The target is a DUF1738 domain-containing protein from Chitinophagaceae.

Target sequence: MENQTGDTKKDVYAIVNQRIIDQLEIGTVPWLKPWTDAGLPKNLVSGKSYRGINIMLLGSMGYPDNSFLTFKQISDLKAKVKKGEKGHMVVFWSMVKNNQTQNTVESPDANSSTKKAMLRYYIVFNVSQCENIPERYLPSKERETKEIPTCEFVVENMPECPVIKHKEQKAYYSPSLDFVNMPKKKSLNSDSAYYSTLFHELVHSTGHEKRLNRQSLVKNEKFGSETYSLEELVAEIGTCYLQSLTGITSEFEQSSAYIQGWLQKLKNDKRFIFIASNQAQKAIDFMLNVKSVEEETQPQEQHL

Starting minibinder: MARRFTPAERRRLMRQIEKALERFEREGGDERKARQRFSFFAEIFGFTLPPGLTAKEQARELERQIDERS

This is the structural model for those sequences.
Amino acid sequence: MENQTGDTKKDVYAIVNQRIIDQLEIGTVPWLKPWTDAGLPKNLVSGKSYRGINIMLLGSMGYPDNSFLTFKQISDLKAKVKKGEKGHMVVFWSMVKNNQTQNTVESPDANSSTKKAMLRYYIVFNVSQCENIPERYLPSKERETKEIPTCEFVVENMPECPVIKHKEQKAYYSPSLDFVNMPKKKSLNSDSAYYSTLFHELVHSTGHEKRLNRQSLVKNEKFGSETYSLEELVAEIGTCYLQSLTGITSEFEQSSAYIQGWLQKLKNDKRFIFIASNQAQKAIDFMLNVKSVEEETQPQEQHL
Amino acid sequence: MARRFTPAERRRLMRQIEKALERFEREGGDERKARQRFSFFAEIFGFTLPPGLTAKEQARELERQIDERS
């Protein structure tokens, strides 16, 4: 049993990064396994979706239901975890406030008022791992299937969406001219393949200076594209999140070289996946025209 | 309490519903596609749609809930 309060020296970045590395080493790419039929992971009680790295941590587990809850929430509902079930780690940033900061002489340095954030974790369970969940919390058995019309909705409502052209048989985003080129839809194996490819390029486009002005996009433009760059991982993760949300899938060939390339990046920087996941979340928030929500700063629990 | 929408947020949400209705008309009143889009909208922005509504009824219900939170 993981106990965050019993060992404050645990490196949550390293623990989470190692779990992603372990998946890659057995040939599973967690940002290529969308949770298509269930939607994005959410807390059963609060109704709020999990965000950033937590989507990947929970969504890659393959549960048929996208609802999760904490031990406290299970207890509050008079439910219980089935015997032998193991919970799943999710992360949050805890703001640390130093009382001595409030007692020190005021400095003109802007950093003197900056609060420190620490990465912590807590444990959640999927509803399928639990007994006696009240009927009012269980999802409807009938769900409107989403797919291509939902993808169309995303594209039509993306703010400041770049022009999408169909002039070449190659998919790309041009940062300098701010347009996307796509093969014609007929040229792809399915409408799902078309939208998966389009989402990848549109995630890149969110990095343009008129939108989010993402430094990794600017860096690629100035210094040439790197195959296993931060910008490319942002696009991969953002596409996965959009696929999970819209209910489409795409088949990408997962070569040995692809997996080894990302393993090298993750082994050299334990924070790389967190940065990529955070920026991917911001990219999809922009594409969905959703007001940005701060990173999770506390466990999702119902207020009592 | 849930945070109320600003006037700008309200206008954006209403515009998204309007675009979905325009597409519904262009598609010859395709109820299935329209309901898929409104179900997605509801999920993204945290609304609940009663079962059994037509596309136009879903749009009106979403507008009502947006106004309630505005």
């Amino acid at each position: 049993m993981e106990n965050q309060t019993g060992d404050t020296k645990k490196d949550v970045y390293a623990i989470v990064n190692q779990r992603i590395i372990d998946q890659l080493e057995i040939g599973t790419v967690p940002w290529l396994k969308p949770w298509t039929d269930a939607g994005l992971p959410k807390n059963l009680v609060s109704g709020k979706s999990y965000r950033g790295i937590n989507i990947m941590l929970l969504g890659s587990m393959g549960y048929p239901d996208n609802s999760f809850l904490t031990f406290k929430q299970i207890s509050d509902l008079k439910a219980k975890v089935k015997k032998g079930e193991k919970g799943h780690m999710v992360v949050f940033w805890s703001m640390v406030k130093n009382n001595q900061t409030q007692n020190t002489v005021e400095s003109p340095d802007a950093n003197s008022s900056t609060k420190k954030a620490m990465l912590r974790y807590y444990i959640v369970f999927n509803v399928s791992q639990c007994e006696n969940i009240p009927e009012r919390y269980l999802p409807s058995k009938e769900r409107e299937t989403k797919e291509i019309p939902t993808c169309e909705f995303v594209v039509e409502n993306m703010p400041e969406c770049p022009v999408i052209k169909h002039k070449e048989q190659k998919a790309y985003y041009s940062p300098s001219l701010d347009f996307v080129n796509m093969p014609k839809k007929k040229s792809l194996n399915s409408d799902s393949a078309y939208y998966s490819t389009l989402f990848h390029e549109l995630v890149h486009s969110t990095g343009h200076e008129k939108r989010l002005n993402r430094q990794s996009l600017v860096k690629n433009e100035k210094f040439g594209s790197e195959t296993y760059s931060l910008e490319e991982l942002v696009a991969e993760i953002g596409t996965c999140y959009l696929q999970s949300l819209t209910g489409i899938t795409s088949e990408f060939e997962q070569s040995s070289a692809y997996i080894q390339g990302w393993l090298q990046k993750l082994k050299n920087d334990k924070r790389f996946i967190f940065i990529a996941s955070n920026q991917a979340q911001k990219a999809i928030d922009f594409m969905l025209n959703v007001k940005s929500v701060e990173e999770e700063t506390q466990p999702q629990e119902q207020h009592l | 309490m849930a945070r109320r929408f600003t006037p700008a947020e309200r206008r954006r949400l209403m515009r998204q519903i309007e675009k979905a209705l325009e597409r519904f008309e262009r598609e010859g009143g395709d109820e299935r596609k329209a309901r898929q889009r409104f179900s997605f909208f509801a999920e993204i922005f945290g609304f609940t749609l009663p079962p059994g509504l037509t596309a136009k009824e879903q749009a009106r219900e979403l507008e009502r809930q947006i106004d309630e939170r505005s």

All structures and binding effects described here were predicted by computer, and none was measured in a laboratory.

Round 1 put R37I and E43P into the binder's second helix, and the result was a poorer predicted binder than the starting design. R37 had hydrogen-bonded to the backbone of target P149 and formed a salt bridge with target E152. Isoleucine could do neither, though it still touched target F153. Proline at 43 gave up a salt bridge to target K146 and may also have strained the helix. New hydrogen bonds from binder Q16 did not make up the difference, and the starting design remained the parent.

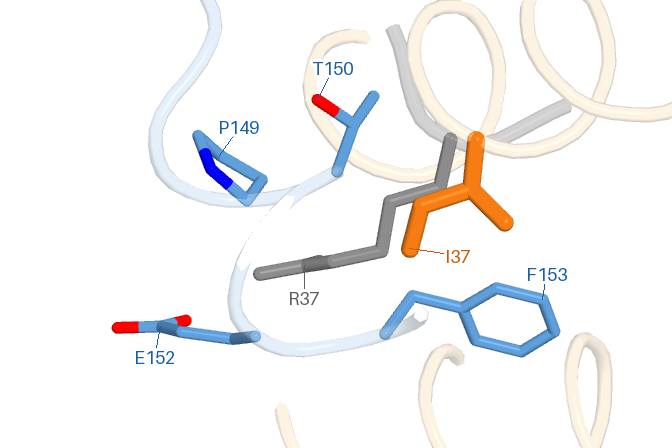
R37I beside target P149, E152 and F153, with the old side chain in gray, the new one in orange and target residues in blue. Here and below, any dashes link polar atoms that lie close in one sampled model; the text counts only contacts that most of the models share.

Round 2 tried Q16E and I44F, which ranked far lower. In the parent, Q16 on the first helix lay against target N157, and I44 on the second against target L245. The variant had no reliable placement on the target, so its contacts could not be read. An added negative charge or a bulkier side chain could each have been responsible.

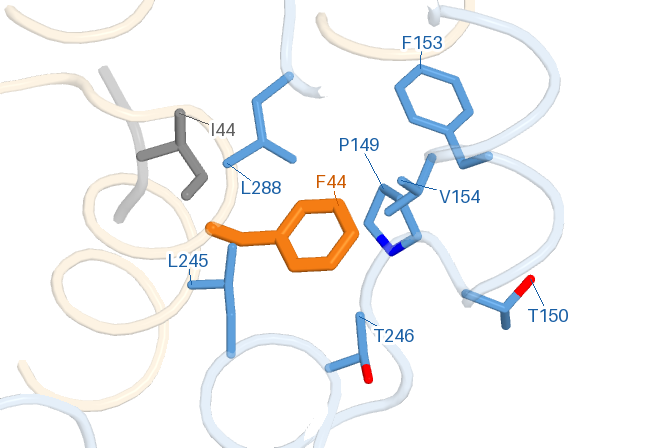
I44F with target F153, L245, T246 and L288.

E9W and F40Y, in round 3, were disfavored by the calculation, and the binder docked differently. F40 had nestled among target T150, F153, V154, L245, T246 and L288, a largely nonpolar pocket. Y40 sat instead by target T145, I148 and T150, hydrogen-bonding to the backbone of L245. On the first helix, position 9 traded its salt bridge with target K291 for contacts with F153, E156 and N157. The pocket may have had no place for a hydroxyl, but either mutation could have driven the move.

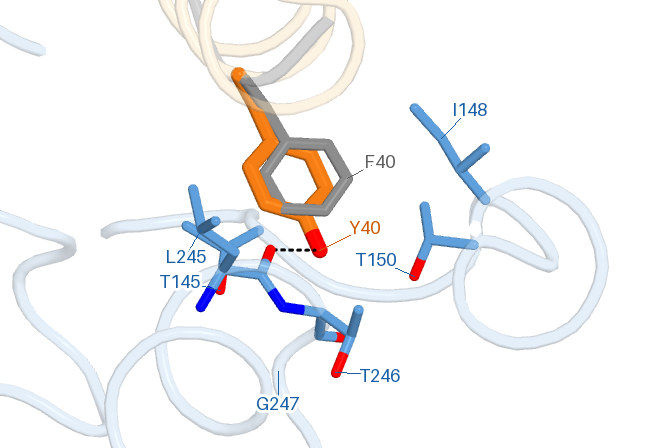
F40Y near target T145, I148, T150 and L245, with the old binder laid onto the new pose.

Round 4 combined R23K with Q36E and left the binder less likely to bind, by the model. Lysine kept the salt bridges from the first helix to target E152 and E156, but lost arginine's packing against them. Q36 had hydrogen-bonded to the backbone of target T145, whereas E36 brought a negative charge close to target E144 and E147. Repulsion from that acidic loop was a plausible cost, and the bridge from binder E43 to target K146 also disappeared.

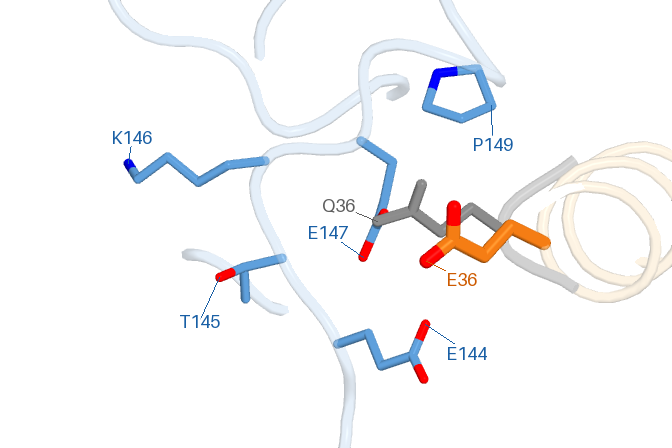
Q36E beside target E144, T145 and E147.

In round 5, R3Q and E9W were predicted to be deleterious. R3, in the binder's opening loop, had sat near the like charge of target K291, so removing its charge might have helped. Tryptophan, however, could not replace E9's salt bridge to that same lysine. The model settled on no convincing pose, leaving that lost bridge as only a suspect.

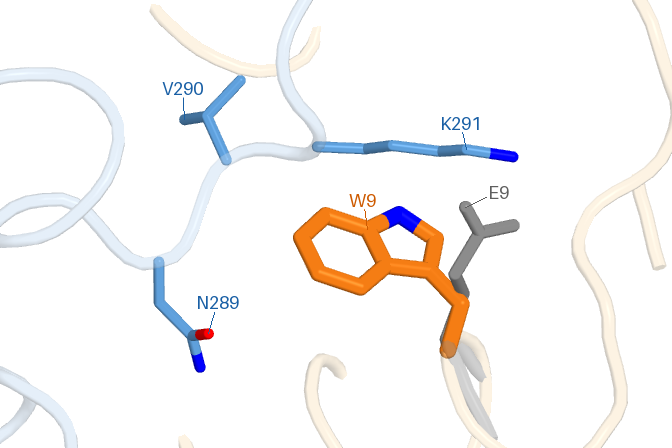
E9W near target N289, V290 and K291, with the variant laid onto the earlier design's pose.

Round 6 changed two neighbors on the second helix, Q36I and R37Q, and produced a better predicted binder. I36 gave up the contacts with target E144 and T145 but still rested on P149, a natural partner for a nonpolar side chain. Q37 kept arginine's hydrogen bond to the P149 backbone and its packing on P149 and F153. Target E152 lost its salt bridges to binder positions 23 and 37 and paired with binder K33 instead. A charge at 37 thus seemed dispensable. Both mutations were carried forward in the new parent.

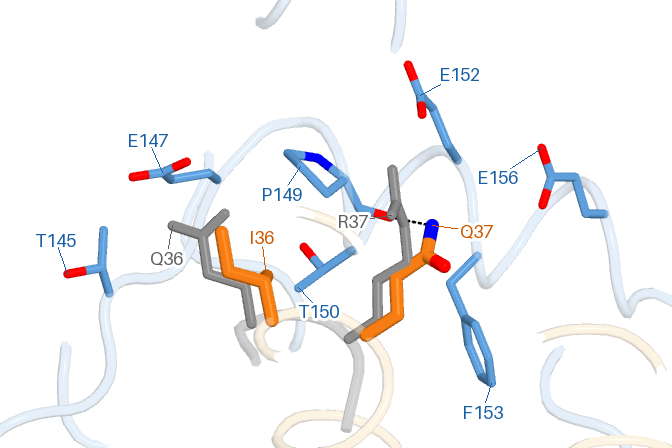
Q36I and R37Q with target P149, E152 and F153.

Round 7 placed Q16M and R23L on the first helix, and the variant ranked below this parent. M16 moved from target N157 to F153, a reasonable neighbor for methionine. L23 made no lasting contact, where arginine had packed against target E156 and paired with its charge. That loss may have outweighed the new contacts, which included those of binder R12 with target N289.

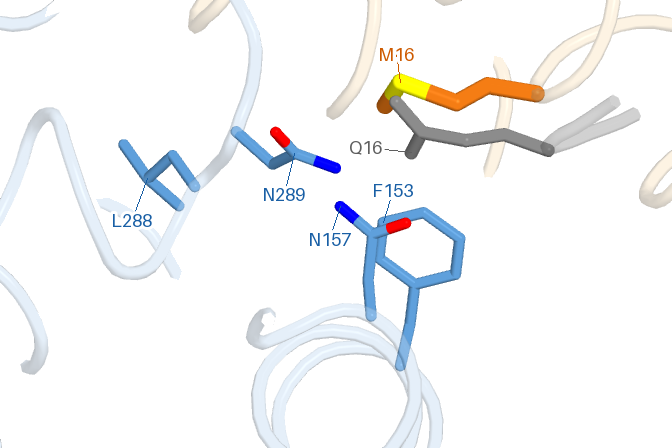
Q16M among target F153, N157, L288 and N289.

Q37M and F41W followed in round 8 and were strongly disfavored by the calculation. Both second-helix positions still touched target F153, but methionine could not hydrogen-bond to the backbone of target P149. Binder I36 also lost its hold on P149, and binder K33 its bridge to target E152, although salt bridges formed elsewhere. As in round 1, a nonpolar residue at 37 accompanied a decline, suggesting that the hydrogen bond mattered. The larger ring at 41 may have contributed too.

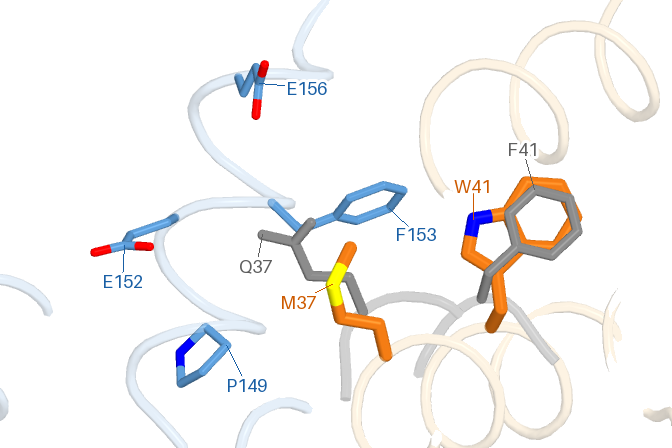
Q37M and F41W near target P149, E152 and F153.

Round 9, with I36F and F45V, gave a much poorer predicted binder. I36 had rested on target P149 and F45, farther along the same helix, on target V290. The variant could not be placed with confidence. A rigid ring may have fitted badly at 36, or valine may have been too short to reach from 45.

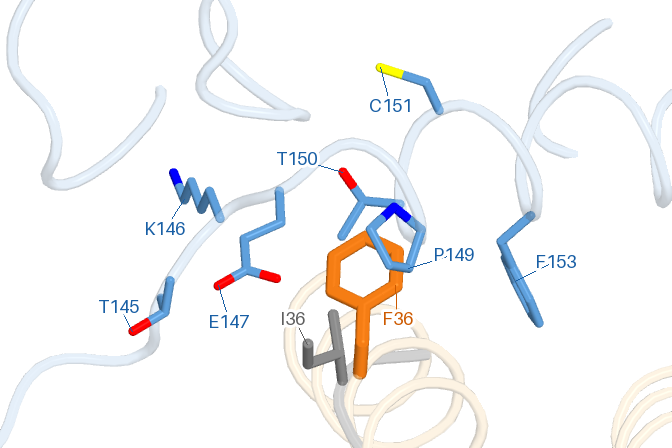
I36F near target T145, E147 and P149, with the variant laid onto the earlier design's pose.

Round 10 introduced I36Y and I44Y, which made the design far less likely to bind, by the model. In the parent, I36 lay on target P149, while I44 only grazed target L288 and V290. No dependable pose emerged. Both positions had now taken aromatic rings with poor results, hinting that a light contact did not mean there was room for a large side chain.

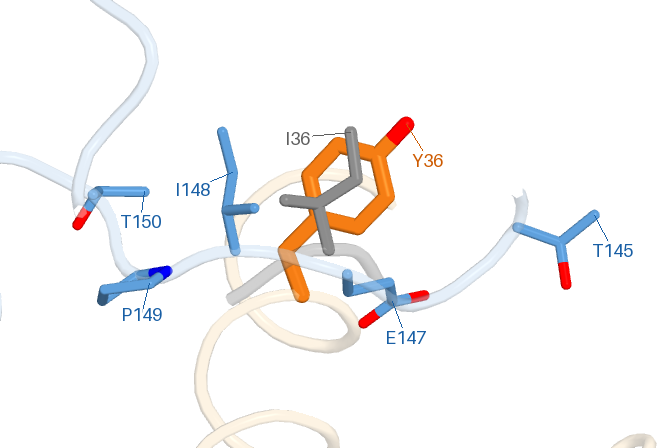
I36Y with target T145, E147, P149 and T150.

The round 11 pair, F40W and I44L, ranked far below the parent. F40 had filled the pocket formed by target T150, F153, V154, L245 and T246, with I44 one helical turn away. Tryptophan may have been too large for that space, while leucine changed shape without changing size. With the binder's position uncertain, the two effects could not be separated.

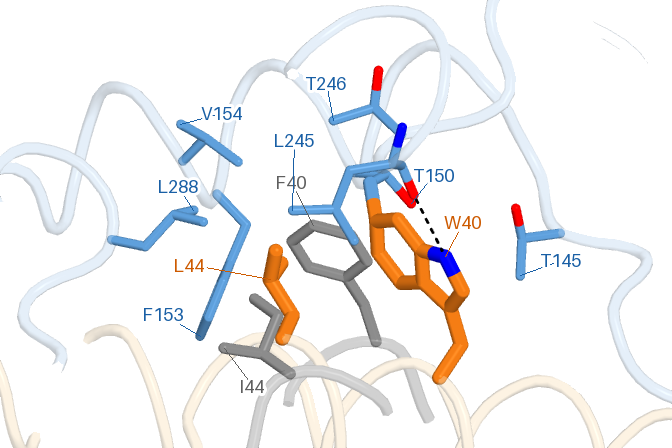
F40W and I44L with target F153, V154, L245 and L288.

R3F and I36D, in round 12, were predicted to be strongly deleterious. Phenylalanine removed the charge that sat near target K291, and aspartate replaced the nonpolar side chain lying on target P149. There was no trustworthy pose to inspect. Still, as in round 4, position 36 carried an acid in a region where the target was itself acidic, so repulsion was a reasonable guess.

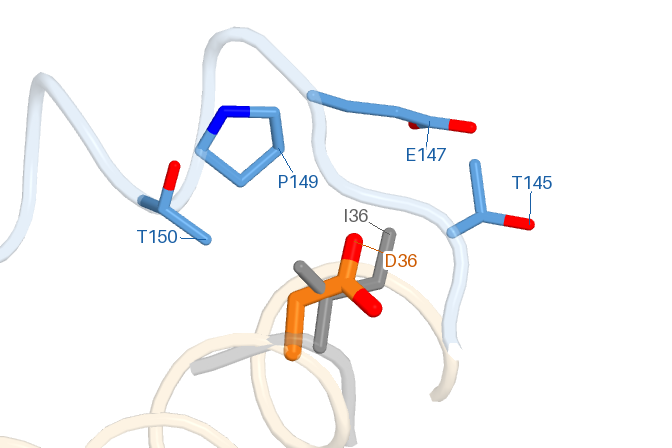
I36D near target E147 and P149, with the variant laid onto the earlier design's pose.

Round 13 replaced two first-helix arginines through R12L and R23A, and the calculation disfavored the pair by a wide margin. R12 had only brushed target N289 and K291, but R23 had held a salt bridge to target E156, which alanine could not form. The variant's placement was unresolved. Lysine, leucine and alanine at 23 had all appeared in lower-ranked designs, suggesting that arginine's reach and charge were both useful.

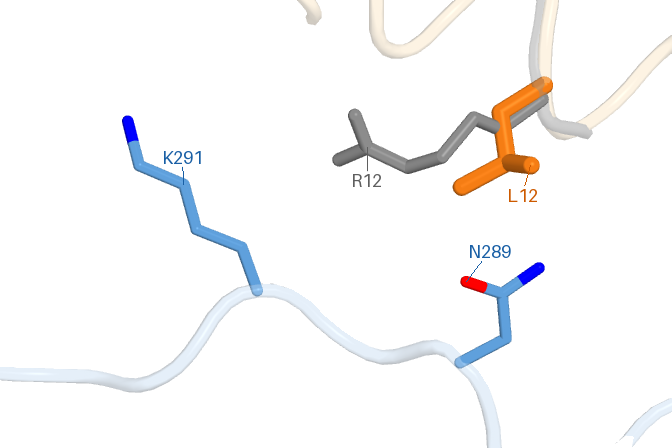
R12L near target N289 and K291, with the variant laid onto the earlier design's pose.

Round 14 paired R12N with F40W and yielded a far poorer predicted binder, again without a credible pose. Asparagine shortened a side chain that had made only glancing contact with target N289, while tryptophan enlarged the one in the pocket by target F153 and L245. The repeat of round 11's result cast suspicion on F40W, though position 12 had also changed in another poor variant.

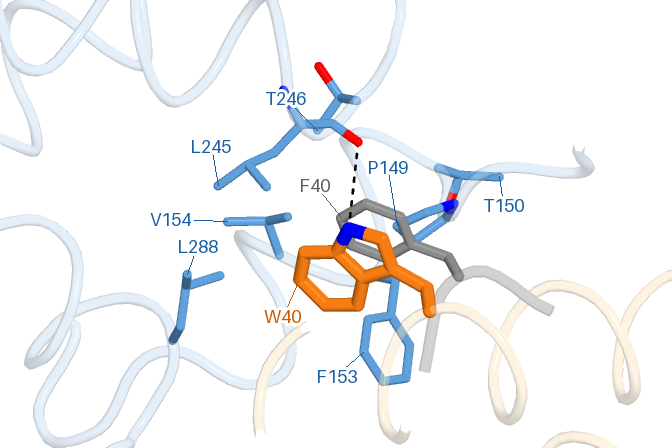
F40W with target T150, F153, V154, L245 and T246.

With I44W and P51F in round 15, the design ranked much lower, and the binder moved to another part of the target. W44 touched target Q264, rather than the L288 and V290 that isoleucine had grazed. P51, in a binder loop, had made no stable contact, but F51 lay among target residues including P175, H204, L217 and Y228. The added aromatic surface may have encouraged this other pose, yet extensive new packing did not mean stronger predicted binding.

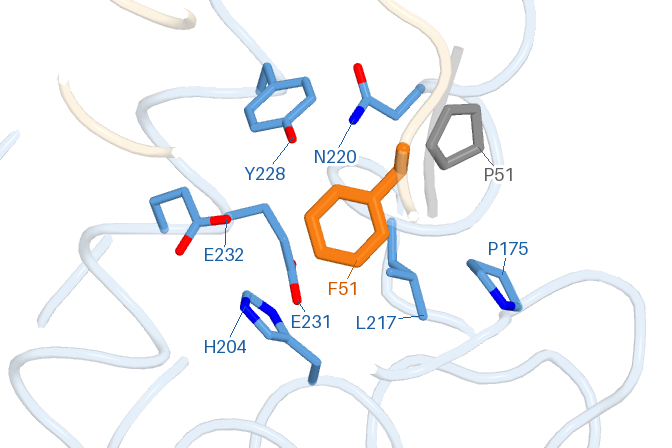
P51F among target P175, H204, L217 and Y228, with the old binder laid onto the new pose.

Round 16 brought S39K and F45H to the second helix, and the design was more likely to bind, by the model. Serine had scarcely reached target E144, whereas the longer lysine packed against it, bringing positive charge toward the acidic loop without a defined salt bridge. H45 kept a ring against target V290, and its polarity may have suited this spot between target N289 and K291. Binder I44 also settled onto target L288. Neither mutation was tested alone, and both passed into the new parent.

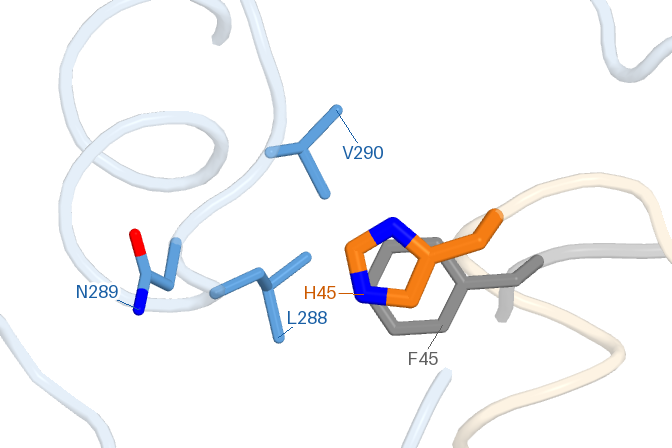
F45H beside target L288, N289 and V290.

In round 17, E9D and A20V on the first helix were predicted to be beneficial. The shorter aspartate lost glutamate's packing against target K291 but preserved the salt bridge. A20 had been at the limit of its reach to target F153, and valine packed against the ring. Closing that small gap was a plausible source of the gain, though the pair could only be judged together. Both were kept.

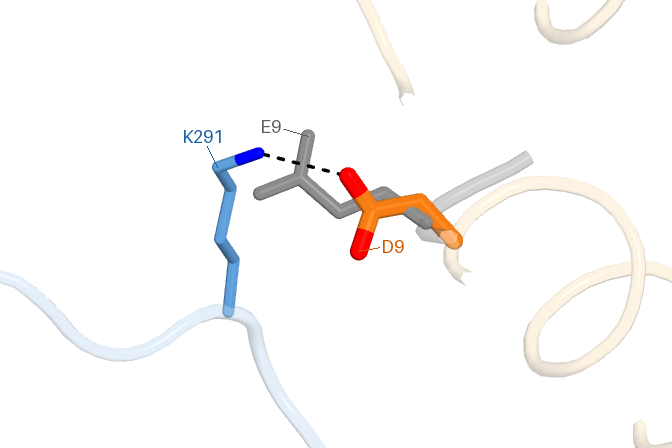
E9D beside target K291.

That variant was the best overall. Carrying E9D, A20V, Q36I, R37Q, S39K and F45H, it ranked far above the starting design and had a confidently predicted interface.

Final sequence: MARRFTPADRRRLMRQIEKVLERFEREGGDERKARIQFKFFAEIHGFTLPPGLTAKEQARELERQIDERS

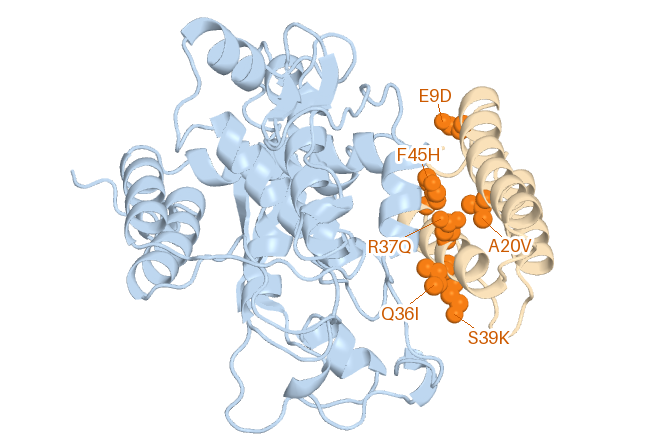
The whole final complex, with the target in pale blue, the binder in pale orange and the side chains that differ from the start as orange spheres.

Since every mutation came paired with another, the lessons for single positions are inferences. At the center, the predictions favored phenylalanine at binder position 40, in the pocket lined by target T150, F153, V154, L245, T246 and L288, with V20 and F41 also covering target F153. At target P149, they favored a compact nonpolar residue such as isoleucine at 36, and a side chain at 37, such as glutamine, that could hydrogen-bond to the backbone. Near target L288 and V290, they favored isoleucine at 44 and a ring at 45, with histidine in the best design.

Around that core, the preferred designs matched the target's charges: binder D9 with target K291, R23 with E156, K33 with E152, and E43 with K146. Binder R12 and K19 hydrogen-bonded to the target backbone at N289 and E156, and binder Q16 lay against target N157 and N289. Lysine at 39 was also part of a favored pair, although its contact with target E144 did not persist in the final model.

The predictions argued against acids or aromatic rings at 36, nonpolar residues at 37, larger rings at 40, 41 or 44, proline at 43, and giving up the arginines at 12 and 23 or the negative charge at 9. Overall, they favored modest adjustments that kept the central phenylalanine seated and the surrounding polar contacts within reach.